Scientist: How does this 66-residue minibinder sit on its target, a DUF4351 domain-containing protein from Oscillatoriales?

Target: MGRFSSSLAYRRGFQPSHIFLVIRLWEQDPNLLLSVPGLLPFATLSQTNSPRTLLEQIANRIATIEEPNQQADLLACTQVLAGLRFEKNLIRQLFRSETMRESVIYQEIREDGLLEGRQREAISFVTRQLTRRVGAIAPIIQEQIQTLSVEELENLGEALLDFSELTDLENWLNQR

Starting binder: MNLFGPFNNSEEARRRARRLLANGGIRQLAIARRLLARIGIDLTLRDDGSLVVRSDKFTITLEPRR

Modelled complex:
């Protein structure tokens, strides 16, 4: 863990163009993370005795970001990372902002989550119907089904009504 | 398309990364990776469970708790 003296940084007005750090979050004072805009979402993971105060500090620092799209995206990312650690109600209290709704990234993540949920429901439904019609499904074939899109799963859900044996499923998967 | 699959590390690496996270998991890290990439920040999970945060201005390694 080498350390340059302030006299080295002083000598020629030199400022490093790139910062390299190794951080243990459970030991890290949030102040370093709060000082660099790109690191603000990660401050949610630092050591704190006061989650509310930490989250308020992070939100206040994000509010100073001049570019509105960058501000909205950092706020959205901060809410997602905070959710890994803190209660949903606390996050809603501190980050309830129209800026969050305006984040293109947040809207994309929400849409991806809805699609993922639809896929899981379709997989569960189709798997139950297939098992009833053609019996136990080998793990390799189950993995193929889990990779299907919602549209493909809906098509399989219609086709399986005509299945009577496992080879019907195998043929359908090979043709799709 | 696997929306959360950029963290294709071994199960051991995933278990070590969970020690970094109190309430979340690898899936939520994958969501965060997508968000950070749009603002120019690359998030990589290493096999030892460390998270590497990289931009054009910094590289920070976040070590997992032992």
């Amino acid at each position: 863990m080498g350390r340059f003296s302030s006299s080295l940084a002083y000598r020629r007005g030199f400022q490093p163009s790139h910062i390299f750090l190794v951080i243990r979050l459970w030991e890290q004072d949030p102040n370093l993370l709060l000082s660099v805009p790109g690191l603000l979402p990660f401050a949610t993971l630092s050591q704190t005795n006061s989650p509310r105060t930490l989250l308020e500090q992070i939100a206040n620092r994000i509010a100073t970001i001049e570019e509105p799209n960058q501000q909205a995206d950092l706020l959205a990312c901060t809410q997602v990372l905070a959710g890994l650690r803190f209660e949903k109600n606390l996050i809603r209290q501190l980050f309830r902002s129209e800026t969050m709704r305006e984040s293109v990234i947040y809207q994309e993540i929400r849409e991806d989550g809805l699609l993922e949920g639809r896929q899981r429901e379709a997989i569960s439904f189709v798997t139950r119907q297939l098992t009833r019609r053609v019996g136990a499904i080998a793990p390799i074939i189950q993995e193929q089904i889990q990779t299907l899109s919602v549209e493909e799963l809906e098509n399989l859900g219609e086709a399986l009504l005509d299945f009577s044996e496992l080879t019907d499923l195998e043929n359908w998967l090979n043709q799709r | 398309m696997n929306l959360f699959g950029p963290f294709n590390n071994s199960e051991e690496a995933r278990r070590r990364a969970r020690r970094l996270l109190a309430n979340g998991g690898i899936r939520q890290l994958a969501i965060a990776r997508r968000l950070l990439a749009r603002i120019g920040i690359d998030l990589t999970l290493r096999d030892d469970g460390s998270l590497v945060v990289r931009s054009d201005k910094f590289t920070i390694t976040l070590e997992p708790r032992r």

Colleague: It has no reliable placement, so no contacts can be assigned. All structures and binding outcomes here are computed predictions, not measurements.

Scientist: With that as the baseline, what about Q28W+R34H, in the binder's second helix?

Colleague: The mutant scores below the baseline. Its placement is also uncertain, so contacts cannot explain why.

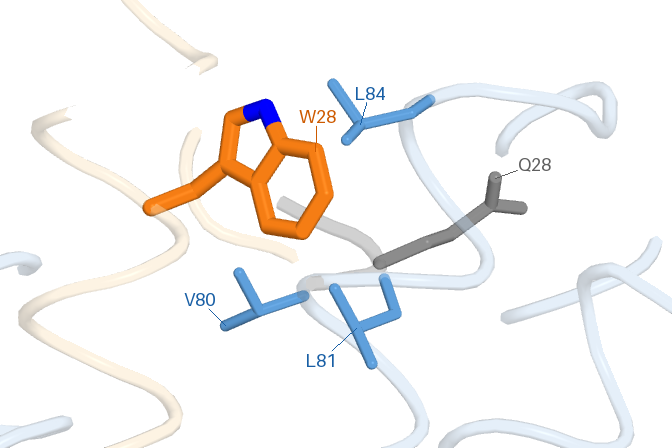
Q28W near target Val80, Leu81 and Leu84, with the old side chain gray, the new one orange and target residues blue. The close-ups each come from a single predicted structure, whose polar contacts are dashed; the text counts only contacts that most of the models share.

Scientist: And G24A+Q28E, in the same helix?

Colleague: That is predicted to be neutral. Adding a methyl group and a negative charge leaves the pose unresolved, and the baseline stays.

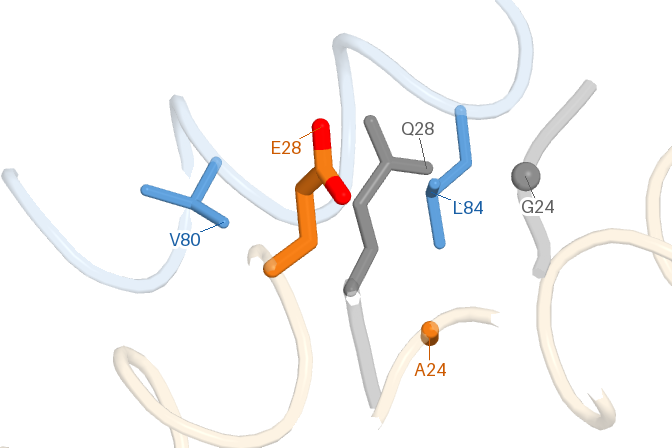
G24A+Q28E with target Val80 and Leu84.

Scientist: What about N23R+F58N, in the second helix and third strand?

Colleague: It is predicted to be deleterious, again with no dependable pose to interpret.

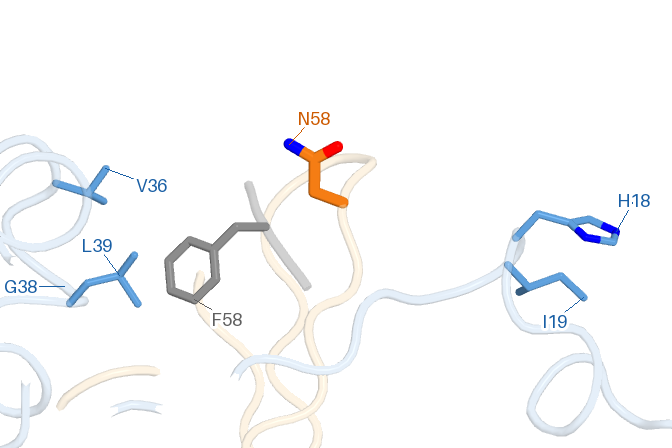
F58N near target Ile19, Val36 and Leu39.

Scientist: And L36P+E63R, in those same two elements?

Colleague: It scores below the baseline and remains unplaced. Proline may disrupt the helix, but the charge reversal could also matter.

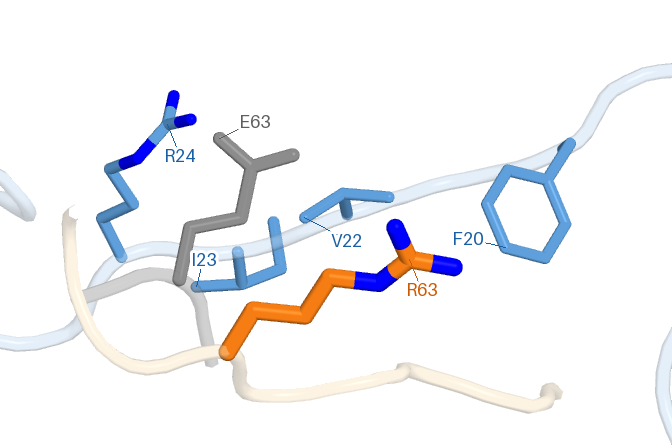
E63R near target Val22 and Arg24.

Scientist: What does Q28R+F58Y do to the unplaced starting design?

Colleague: This mutant scores far above it and becomes the baseline, with a defined pose. Binder Arg28 hydrogen-bonds to the backbone of target Val80 and lies against Val80, Gly83 and Leu84. Binder Tyr58 meets target Ile19 and Val36. The pair plausibly anchors two separate patches, though neither mutation can be credited alone.

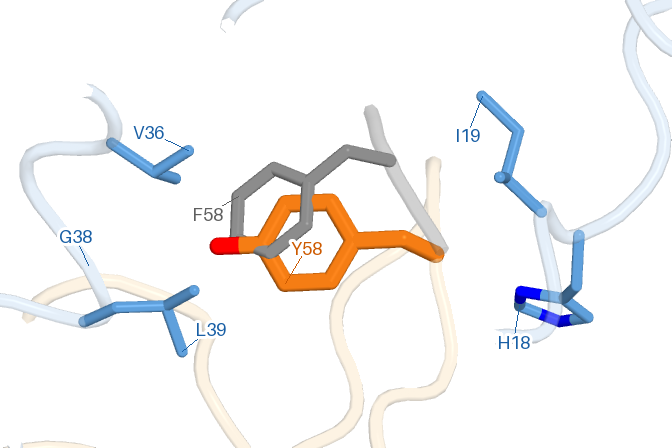
F58Y with target His18, Ile19 and Val36.

Scientist: What about I39L+P64V? Binder Ile39, in the second helix, contacts target Gln70 and Leu74, while loop residue Pro64 grazes target Trp26.

Colleague: The pair is predicted to be beneficial and is kept. Leu39 retains those contacts and adds target Asp73, while Val64 brushes target Leu25 and Trp26. Leucine's different branching may fit the target helix better, though the loop change could contribute.

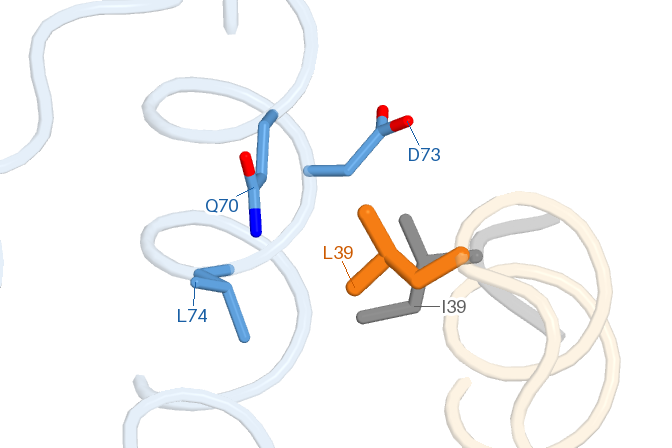
I39L with target Gln70, Asp73 and Leu74.

Scientist: And D56N+I60M+V64A? Binder Asp56, in a loop, has a backbone hydrogen bond with target His18. Strand residue Ile60 rests on target Ile23 and Leu39, and Val64 has those light contacts.

Colleague: This scores far below the baseline and loses its defined pose. Flexible methionine may brace the strand less well than beta-branched isoleucine, but three simultaneous mutations obscure the cause.

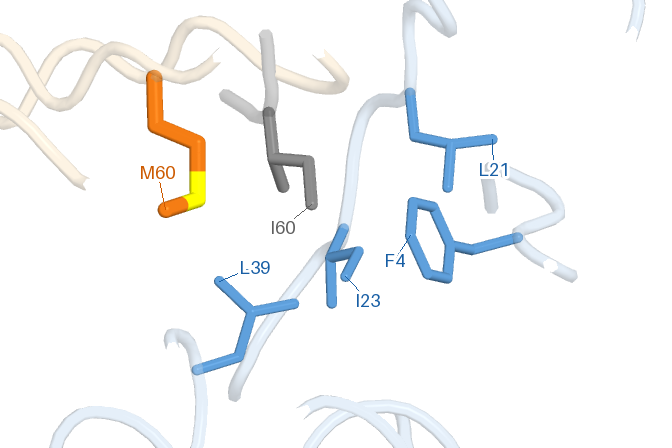
I60M overlaid on the baseline pose, with target Leu21, Ile23 and Leu39.

Scientist: How about T59F+L62W, in the third strand? Binder Thr59 hydrogen-bonds to target His18, pairs backbones with Ile19 and Leu21, and touches Phe20. Binder Leu62 nestles against target Ile23, Leu25 and Phe42.

Colleague: It is predicted to be strongly deleterious, with no reliable placement. Phenylalanine lacks threonine's hydrogen-bonding hydroxyl, and tryptophan may be too bulky for leucine's site. Either could unsettle the strand pairing.

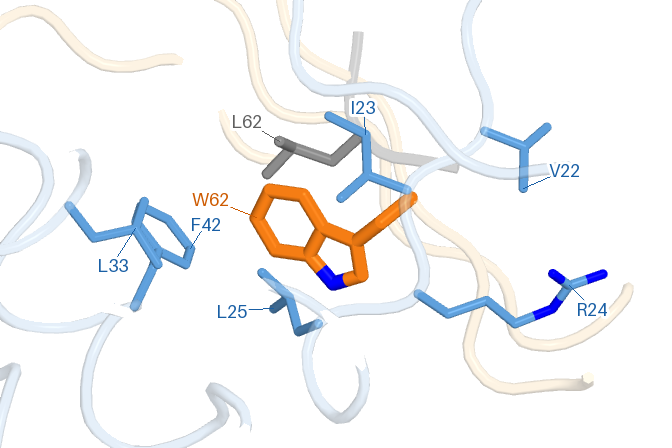
L62W among target Ile23, Leu25 and Phe42.

Scientist: What about K57D+Y58F? Binder Lys57, in the loop, pairs backbones with target Ile19. Binder Tyr58 touches target Ile19 and Val36 and has a backbone hydrogen bond with His18.

Colleague: The mutant scores below the baseline. Both backbone bonds survive, Phe58 trades target Val36 for Leu39, and binder Thr61 gains target Val22. The missing hydroxyl or reversed charge might be responsible, but the contacts do not settle it.

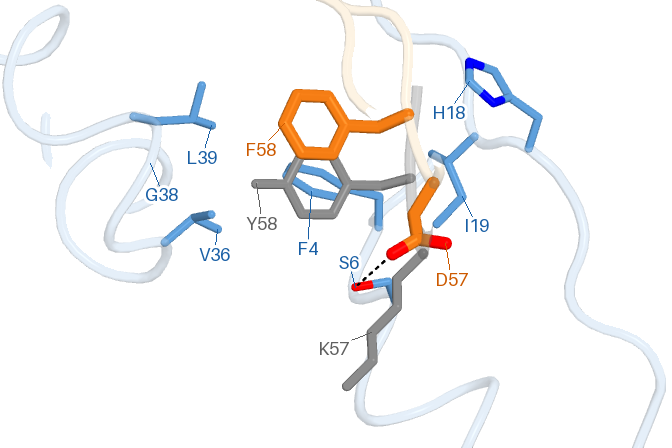
K57D+Y58F with target His18, Ile19, Val36 and Leu39.

Scientist: And I41Y+K57Y? Binder Ile41, also in a loop, touches target Gly38, and Lys57 has that backbone pairing.

Colleague: This one scores far below the baseline. Both contacts persist, and binder Thr61 again gains target Val22, so the contacts leave the drop unexplained.

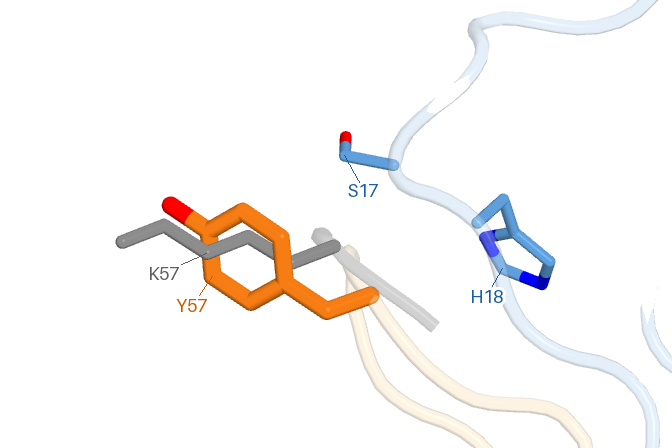
K57Y near target Ser17 and His18, with the old binder overlaid on the new pose.

Scientist: What happens with I60V+L62Q? Together, the old strand residues cover target Ile23, Leu25, Leu39 and Phe42.

Colleague: The pair is predicted to be strongly deleterious. Val60 only grazes target Ile19, and Gln62 has no consistent partner. The binder shifts: its residues 57 to 59 lose backbone bonds with target His18 and Ile19, while its Leu51 and Val53 pair with target Ile23 and Leu21. A shorter side chain and a polar one probably hold this hydrophobic patch poorly.

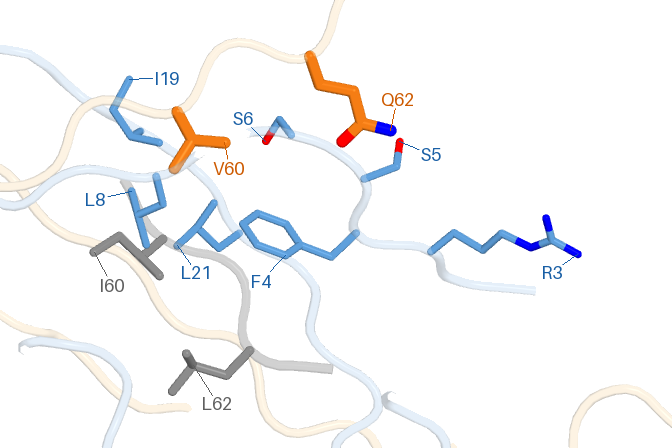
I60V+L62Q near target Phe4, Ile19 and Leu21, with the old binder overlaid on the new pose.

Scientist: What about F7Y+R16M+D56S? Binder Phe7 and Arg16, in the first helix, lack steady contacts, and Asp56 has its backbone bond with target His18.

Colleague: It scores above the baseline and replaces it. The pose shifts, with Tyr7 reaching target Gln47, Met16 lying against target Leu45 and Arg85, and Ser56 keeping the backbone bond. Binder Ala13, Arg19 and Arg38 gain target Trp26, the Leu84 backbone and Ile105, respectively. Removing a positive charge near target Arg85 may let this helix settle, although no mutant isolates that change.

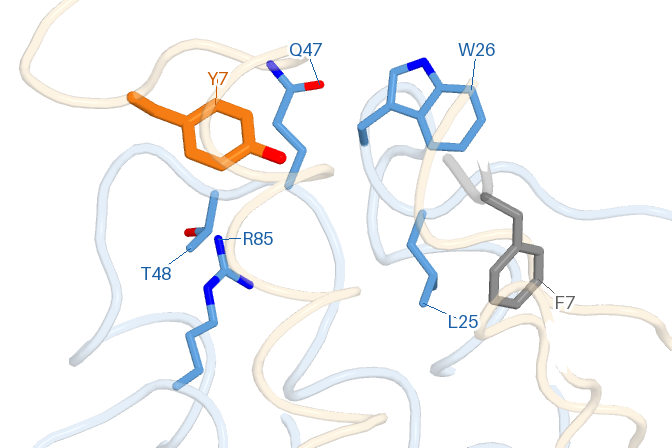
F7Y near target Trp26, Gln47 and Arg85, with the old binder overlaid on the new pose.

Scientist: And L29M+R65E? Binder Leu29, in the second helix, grazes target Leu81, and Arg65, in the tail, brushes target Trp26.

Colleague: That is predicted to be deleterious. Met29 contacts target Leu81 more fully and Glu65 still brushes target Trp26, but the pose moves. Binder Arg38 and Glu63 lose their packing against target Ile105 and Arg24, which may outweigh the local gain.

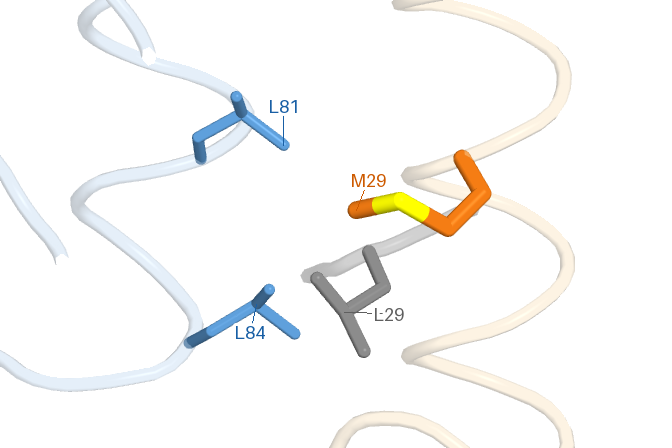
L29M with target Leu81 and Leu84.

Scientist: How does R28Q+L35F fare? Binder Arg28 holds the patch around target Val80, and Leu35, along the same helix, contacts target Asp73, Ala76, Cys77 and Ile105.

Colleague: It scores far below the baseline, and the pose becomes uncertain. Glutamine may not reach arginine's backbone partner, and phenylalanine may crowd a site that fits leucine.

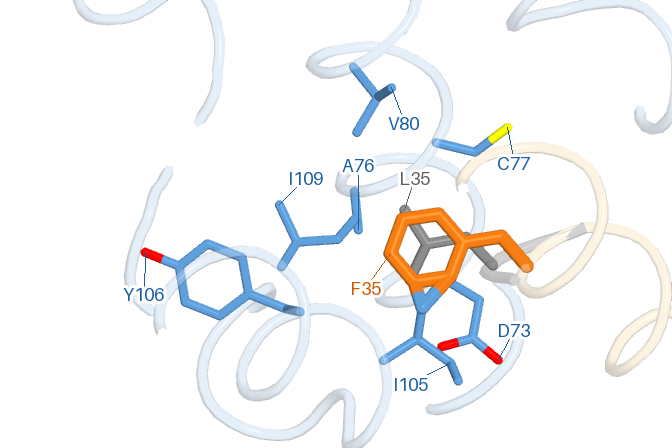
L35F among target Asp73, Ala76, Cys77 and Ile105.

Scientist: What about A13Q+R65A? Binder Ala13, in the first helix, rests against target Trp26, which binder Arg65 only skims.

Colleague: The mutant is predicted to be beneficial and becomes the baseline. Both positions keep those contacts, and binder Thr61 gains target Val22. Glutamine might cover more of the tryptophan ring, but the contacts offer little explanation.

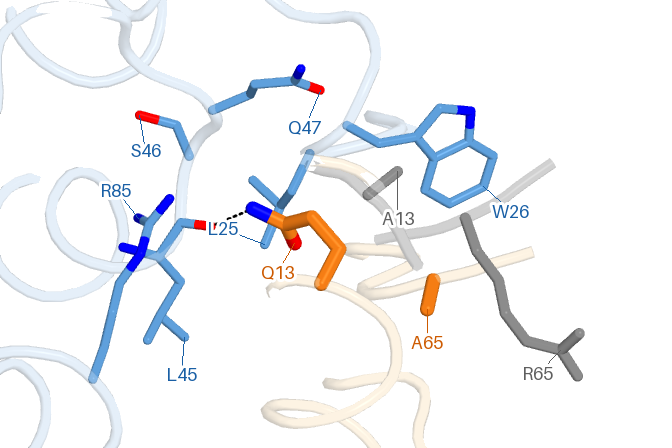
A13Q+R65A near target Leu25, Trp26 and Gln47.

Scientist: And Q13N+A32L+K57L? Binder Gln13 touches target Trp26, Ala32 in the second helix touches target Leu81, and Lys57 pairs with target Ile19.

Colleague: It scores far below the baseline and cannot be placed reliably. Leucine may overfill alanine's space between the helices, though the other mutations could share the blame.

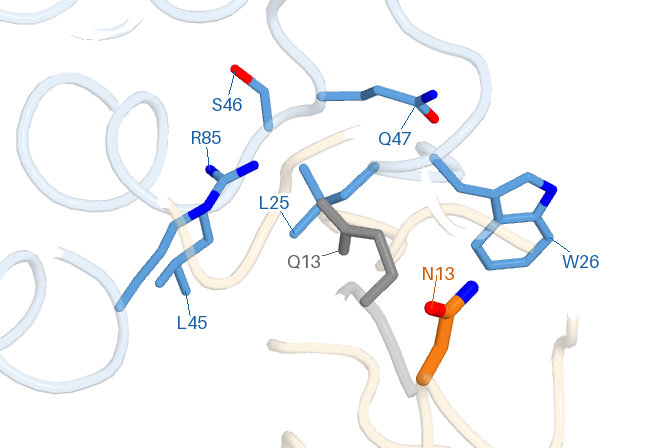
Q13N overlaid on the baseline pose, near target Trp26, Leu45 and Gln47.

Scientist: Which design comes out best overall?

Colleague: The one carrying F7Y+A13Q+R16M+Q28R+I39L+D56S+F58Y+P64V+R65A. It scores far above the start and has a confidently predicted interface.

Final binder: MNLFGPYNNSEEQRRMARRLLANGGIRRLAIARRLLARLGIDLTLRDDGSLVVRSSKYTITLEVAR

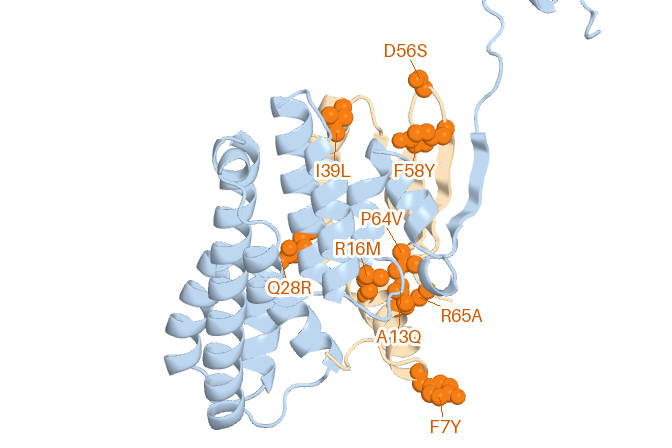
The final complex, with the target pale blue, the binder pale orange and side chains that differ from the start as orange spheres.

Scientist: So what does this target want from a binder?

Colleague: The predictions favor binder residues 57 to 63 pairing backbones along target Ile19 to Leu25. That stretch does best with tyrosine at 58, threonine at 59, and isoleucine and leucine at 60 and 62 over the hydrophobic patch around target Ile23.

They also favor a second helix with Arg28 reaching the target Val80 backbone, small Ala32, and leucines at 35 and 39. Its Arg27, Arg34 and Arg38 form salt bridges with target Asp112, Glu108 and Asp73. In the first helix, uncharged Gln13 and Met16 extend the interface over target Trp26, Leu45 and Arg85.

The predictions disfavor mutants with extra bulk at binder positions 32, 35, 59 or 62, a polar residue at 62, or replacements for Arg28, Lys57 or Ile60. Because every mutant combines mutations, each single-position preference remains an inference.